A surface that mixes hydrocarbon with charge poses a problem for a binder, which must cover nonpolar groups while compensating polar ones for the water they lose. The site studied here, on small ribosomal subunit protein eS10B from saccharomyceta, was of this kind: its strands displayed valines and tyrosines, with glutamates in the helices and loops around them.

Target sequence: MLMPKQERNKIHQYLFQEGVVVAKKDFNQAKHEEIDTKNLYVIKALQSLTSKGYVKTQFSWQYYYYTLTEEGVEYLREYLNLPEHIVPGTYIQERNPSQRPQRRY

Starting nanobody (VHH) sequence: QWQLVESGGGLVQAGGSLRLSCTASGFISRYTPFGWYRQTAGNEREWVAFIHTARITNYADSVKGRFTISRDNAKNTVYLQMNSLKPEDTAVYYCATASFYDLGKISWGQGTPVTVSS

A model of the two together, with the target as the first chain:
């Protein structure tokens, strides 16, 4: 099914802004709960980005969780024509790049 | 890694209400999922409710219409409002969470007991 460009842009803009999208696995649900577009459009757009390596998809608790990869952040920043310093909301969790706990084996 | 502290459990008569709270230490994103589970002696923990965002919630069939899960992200707190309680709701209630980066790694609270007398 063809998706209008403006609906795809809404989804990409939301995904970059938040860094995460959560969607119910329900293709008959008319609207996505957080993005003003069809739930099917959200799922299909995020499936496409997942196949390209820009999104990681997890399914749990009856919902899809879509998170941007590092490659996905760069792709969407360029797609949306955003300055290099603009980052998704998920980047507010500041940590050393390693993110590893101190405990080691 | 989060530490979760439940509170609000106690003894209540059938038909009554209780509100459980779960407060998380550390940073919580508005997309951090939370769930409530309950457990009776000798049985596995039973799923009760999930909240994915303030607007996206799911409930077990046995509690739909009676229980409401909600969250206050500014306080890192999730609530379970339990109305029209029945004796079969008697259990230890556990709060659970996971990172949206790794939903398979669940952090559990210590539990808060709820007893519903007839």
């Amino acid at each position: 099914m063809l998706m209008p460009k403006q609906e795809r842009n809404k989804i990409h803009q939301y995904l970059f802004q938040e860094g995460v999208v959560v969607a119910k696995k329900d293709f008959n649900q008319a609207k996505h709960e957080e993005i003003d577009t069809k739930n099917l459009y959200v799922i299909k757009a995020l499936q496409s980005l997942t196949s390209k390596g820009y999104v990681k998809t997890q399914f749990s608790w009856q919902y899809y969780y879509y998170t941007l990869t590092e490659e996905g952040v760069e792709y969407l920043r360029e797609y949306l024509n955003l300055p290099e310093h603009i980052v998704p909301g998920t980047y507010i969790q500041e940590r050393n790049p390693s993110q590893r706990p101190q405990r080691r084996y | 890694q989060w530490q979760l502290v439940e509170s609000g459990g106690g003894l209540v008569q059938a038909g009554g209400s209780l509100r459980l709270s779960c407060t998380a230490s550390g940073f919580i994103s508005r997309y951090t999922p939370f769930g409530w589970y309950r457990q009776t002696a000798g049985n596995e923990r039973e799923w009760v409710a999930f909240i994915h965002t303030a607007r996206i919630t799911n409930y077990a069939d046995s509690v739909k219409g009676r229980f409401t899960i909600s969250r206050d992200n500014a306080k890192n707190t999730v609530y379970l409002q339990m109305n029209s309680l029945k004796p079969e709701d008697t259990a230890v209630y556990y709060c659970a969470t996971a990172s949206f980066y790794d939903l398979g790694k669940i952090s559990w609270g210590q539990g808060t007991p709820v007893t519903v007398s007839s």

Residues are numbered sequentially along each chain, without an antibody scheme. All structures and binding effects were computed rather than measured, and may be mistaken. Each variant was compared with the parent sequence, meaning the best design up to that point.

## Pro33 to Phe

Changing Pro33 to Phe in the binder's CDR1 gave a poorer predicted binder. Proline had rested against target Tyr65, whereas the variant could not be placed reliably on the target. The larger ring may have lacked room, or the loop may have needed proline's rigidity.

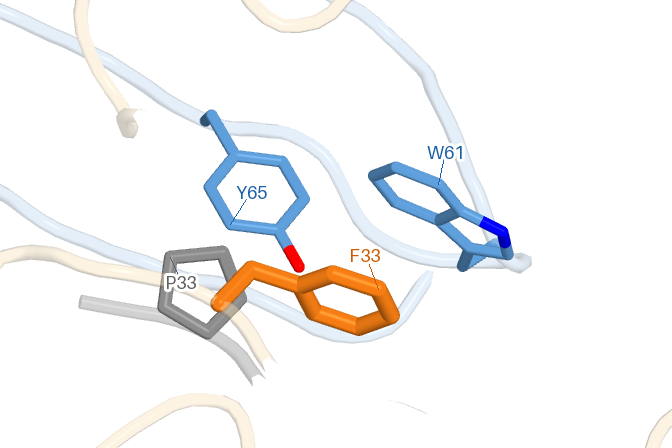
Binder Pro33 to Phe beside target Trp61 and Tyr65, with the old side chain gray, the new one orange and target residues blue. Each close-up shows one of several predicted models, with close polar atoms joined by dashes; the text follows the consensus of the predictions, so the two can differ.

## Arg55 to Lys

The CDR2 mutation Arg55 to Lys ranked about level with the parent sequence and was not kept. Arginine had donated a hydrogen bond to the backbone of target Glu33, while lysine only grazed Glu33 and Glu34. That bond apparently contributed little.

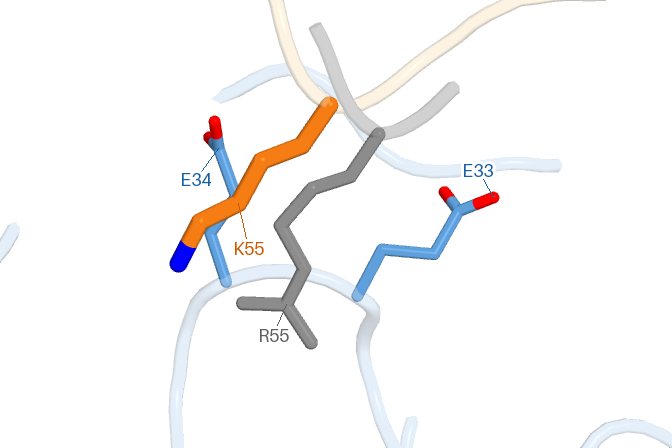
Binder Arg55 to Lys, with target Glu33 and Glu34.

## Leu103 to Trp

In CDR3, Leu103 to Trp was strongly disfavored by the calculation. Leucine had lain against target Gln58, Ser60 and Tyr65, its backbone hydrogen-bonded to Gln58. No dependable complex emerged with tryptophan, whose bulky indole perhaps kept the loop from approaching these strands.

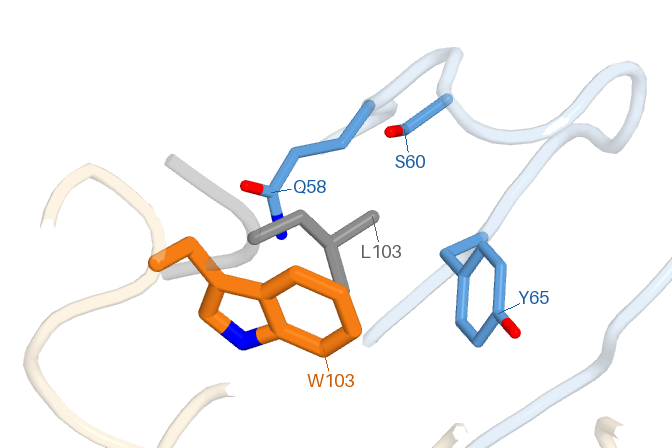
Binder Leu103 to Trp, overlaid on the parent's pose beside target Gln58, Ser60 and Tyr65.

## Thr57 to Leu

Predicted binding was essentially unchanged by Thr57 to Leu in CDR2, and threonine stayed. It had only brushed target Tyr63, and leucine found no consistent partner. Binder Arg55 lost its hydrogen bond to target Glu33, again at no evident cost.

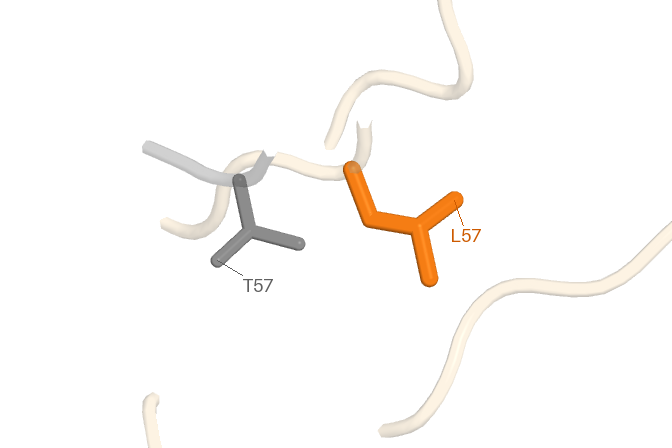
Binder Thr57 to Leu, with no target residue near enough to draw.

## Leu103 to Asn

The variant carrying Leu103 to Asn scored far below the parent sequence. Leucine's fit against target Gln58, Ser60 and Tyr65 gave way to an uncertain binding mode. Asparagine is close to leucine in size but polar, so this result and the tryptophan one together suggested a need for both nonpolar character and a suitable shape.

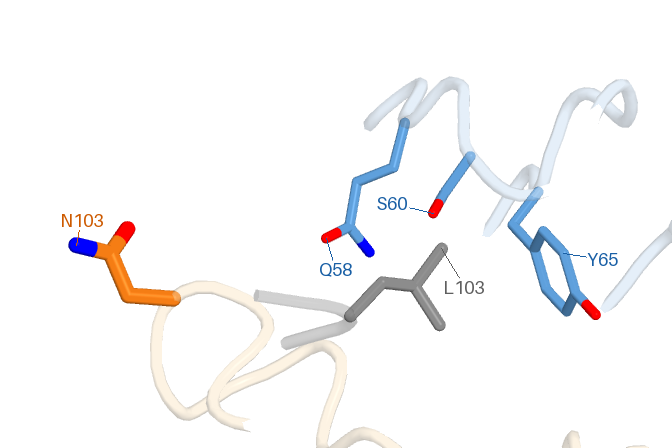
Binder Leu103 to Asn, overlaid on the parent's pose beside target Gln58, Ser60 and Tyr65.

## Ile56 to Val

Shortening Ile56 to Val in CDR2 was neither favored nor disfavored by the calculation. Both side chains met target Val22, Glu33, Glu34 and Tyr63, so isoleucine's extra carbon seemed dispensable. The parent sequence was retained.

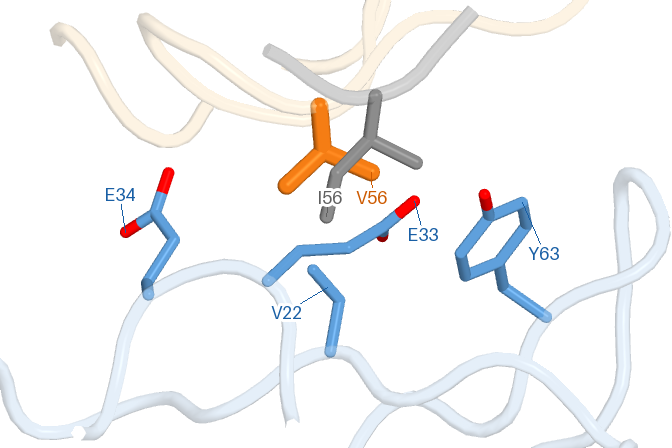
Binder Ile56 to Val among target Val22, Glu33, Glu34 and Tyr63.

## Pro33 to Tyr

With Pro33 to Tyr, predicted binding was much weaker. Proline had contacted target Tyr65, but the tyrosine variant, like the phenylalanine one, had no trustworthy placement. Both results pointed to a position unsuited to large aromatic rings, although the contacts did not explain why tyrosine cost more.

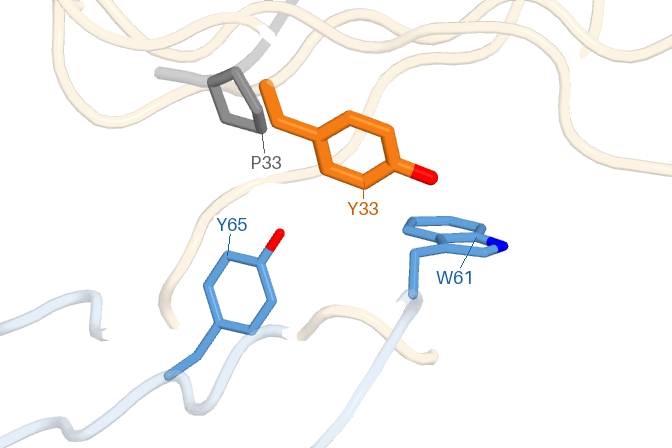
Binder Pro33 to Tyr, with target Trp61 and Tyr65.

## Asn58 to Met

Mutating Asn58 to Met in CDR2 left the ranking about where it was. Asparagine had hydrogen-bonded to target Gln62 and leaned on Tyr63; methionine lay against Trp61 and Gln62 instead. Binder Thr53 also lost its hydrogen bond to target Glu34. New packing may have offset these losses, but the mutation was not adopted.

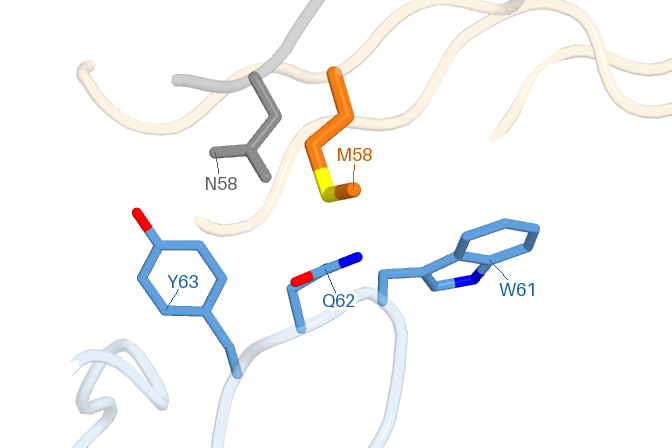
Binder Asn58 to Met, with target Trp61, Gln62 and Tyr63.

## Asn58 to Phe

Asn58 to Phe scored roughly even with the parent sequence, which remained in place. The ring contacted target Gln62 and Tyr63 without asparagine's hydrogen bond. Elsewhere, binder Ser99 gained a hydrogen bond to target Glu94, and binder Tyr101 reached target Arg95. Added contacts thus did not guarantee a better prediction.

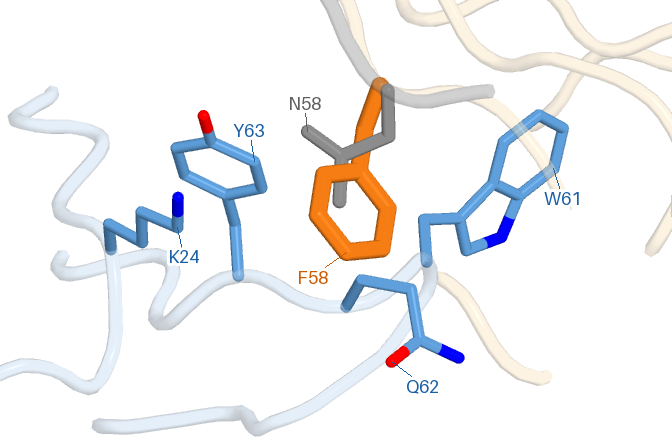
Binder Asn58 to Phe, with target Lys24, Trp61, Gln62 and Tyr63.

## Thr53 to Ile

The CDR2 mutation Thr53 to Ile produced a better predicted binder, which became the parent sequence. Threonine had touched and hydrogen-bonded to target Glu34, whereas isoleucine settled against target Val22. Binder Tyr31 gained contact with target Gly89, and binder Arg55 lost its bond to target Glu33. Covering a valine was plausibly worth more than hydrogen bonds for which water could compete.

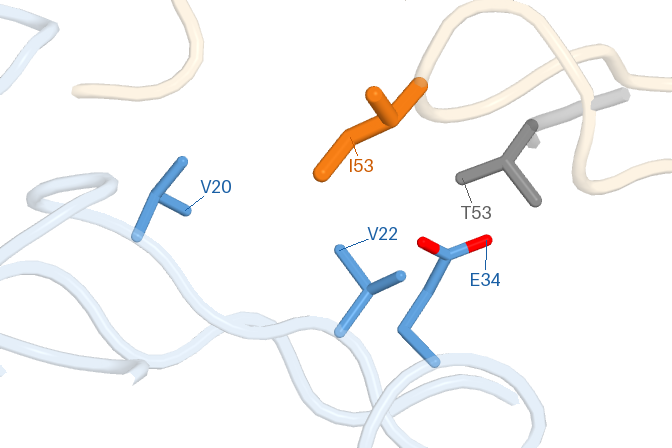
Binder Thr53 to Ile, with target Val20, Val22 and Glu34.

## Tyr101 to Phe

In CDR3, Tyr101 to Phe made little difference to predicted binding and was set aside. The backbone hydrogen bond to target Lys56 persisted, while the residue's packing partner on the target shifted from Pro101 to Glu94. Binder Ile56 also picked up contact with target Val22. The hydroxyl appeared unnecessary in this background.

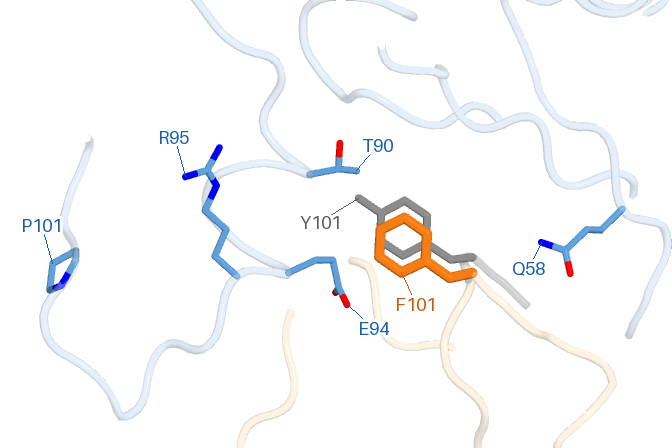
Binder Tyr101 to Phe, with target Gln58, Thr90, Glu94, Arg95 and Pro101.

## Arg30 to Gly

The variant with Arg30 to Gly in CDR1 ranked alongside the parent sequence and was not carried forward. A salt bridge to target Glu18 disappeared, leaving only a glancing contact with target Gln93. Ion pairs often barely repay the cost of desolvating and ordering their side chains, which may have been the case here.

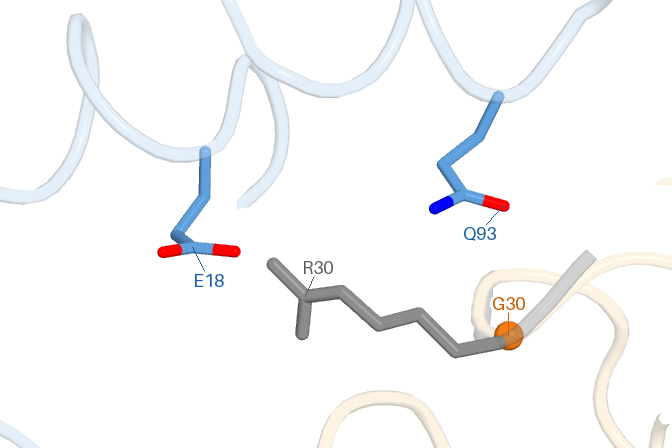
Binder Arg30 to Gly, with target Glu18 and Gln93.

## Asp102 to Leu

Changing Asp102 to Leu in CDR3 gave a far poorer predicted binder. Aspartate had scarcely reached target Gln58, yet the variant had no well-defined position on the target. So slight a contact did not explain the loss. Aspartate may have supported the loop's conformation or suited a position facing water.

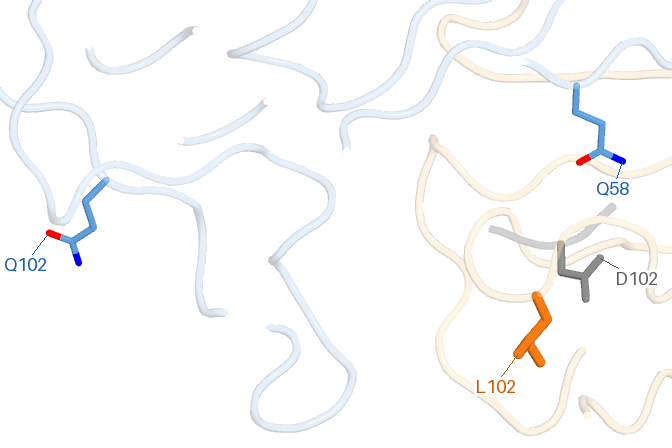
Binder Asp102 to Leu, with target Gln58 and Gln102.

## Phe100 to Val

Phe100 to Val in CDR3 was strongly favored by the calculation and joined Ile53 in the parent sequence. Phenylalanine had contacted target Val20, Thr67 and Thr90; valine sat against Tyr65 and Thr67 and preserved the backbone hydrogen bond to target Gln58. CDR1 contacts changed too: binder Thr32 gained a hydrogen bond to target Glu94, binder Tyr31 lost one to the backbone of target Glu18, and binder Arg30 came near the like charge of target Arg104. A compact, β-branched residue suits an extended backbone and may have let the loops seat better, outweighing any repulsion.

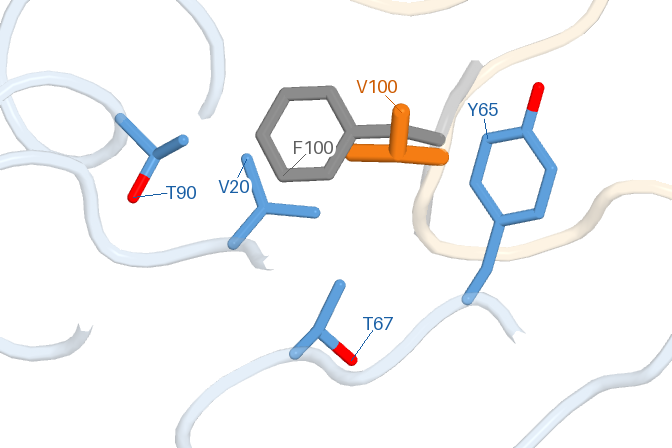
Binder Phe100 to Val, with target Val20, Tyr65, Thr67 and Thr90.

## Ile53 to Trp

The variant carrying Ile53 to Trp ranked much lower than the parent sequence. Isoleucine had by then covered target Val20 and Val22, but tryptophan lay against target Tyr14 and Glu18 instead. Hydrophobicity alone was apparently insufficient: the valine patch seemed to prefer an aliphatic partner to either polar threonine or a broad indole.

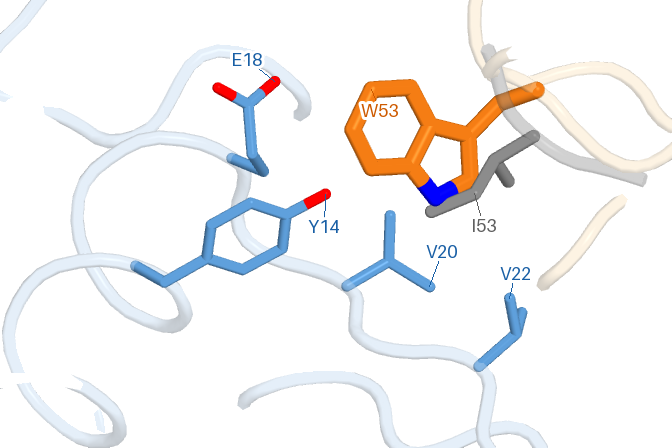
Binder Ile53 to Trp, with target Tyr14, Glu18, Val20 and Val22.

## Thr57 to Val

Thr57 to Val scored about the same as the parent sequence and was not retained. Threonine had skimmed target Tyr63, and valine made similarly faint contact with Glu33 and Tyr63, while binder Tyr101 lost its packing against target Arg95. As with leucine, the position appeared peripheral.

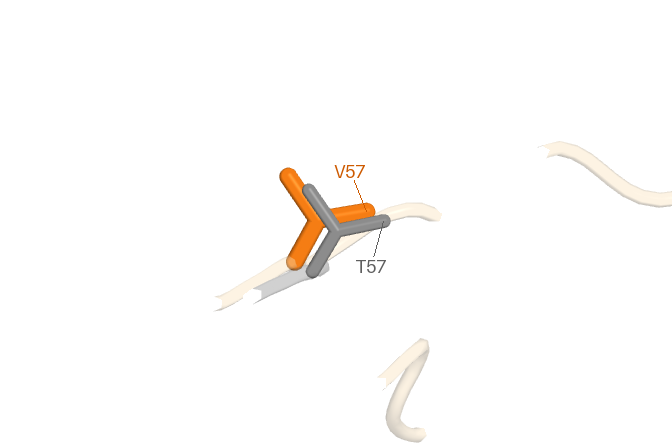
Binder Thr57 to Val, with no target residue close enough to show.

## The resulting design

The best design combined Thr53 to Ile with Phe100 to Val. It ranked far higher than the starting nanobody, and its interface was predicted with confidence.

Final sequence: QWQLVESGGGLVQAGGSLRLSCTASGFISRYTPFGWYRQTAGNEREWVAFIHIARITNYADSVKGRFTISRDNAKNTVYLQMNSLKPEDTAVYYCATASVYDLGKISWGQGTPVTVSS

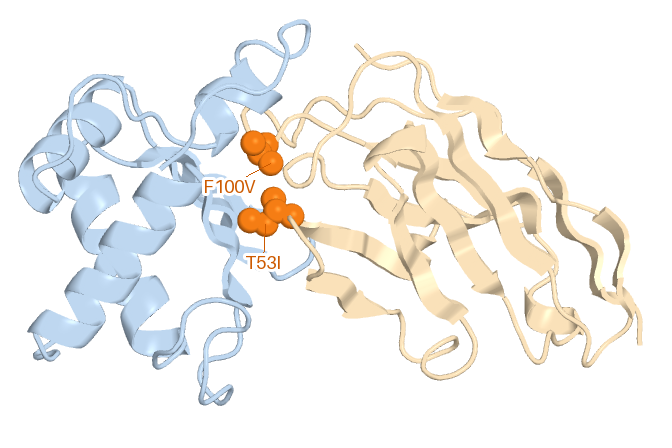
The whole final complex, with the target pale blue, the binder pale orange and side chains that differ from the start as orange spheres.

The predictions favored compact nonpolar side chains against the target's strands. Binder Ile53 covered target Val20 and Val22, while binder Pro33, Val100 and Leu103 gathered around target Tyr65. Backbone hydrogen bonds tied binder Val100 and Leu103 to target Gln58, and binder Tyr101 to target Lys56. Rings extended the modelled interface, although their importance went untested: binder Tyr37, Phe50 and His52 met target Trp61, and binder Tyr31 lay among target Glu18, Val20 and the helix bearing Gln93.

The calculation disfavored large aromatics at binder positions 33, 53, 100 and 103, polar asparagine at 103, and leucine in place of Asp102. It was largely indifferent to the mutations tried at binder positions 30, 55 to 58 and 101, even where a salt bridge or hydrogen bond was lost. On this target, predicted binding was served best by fitting modest aliphatic side chains to the strand surface while preserving Asp102 and the backbone contacts of CDR3.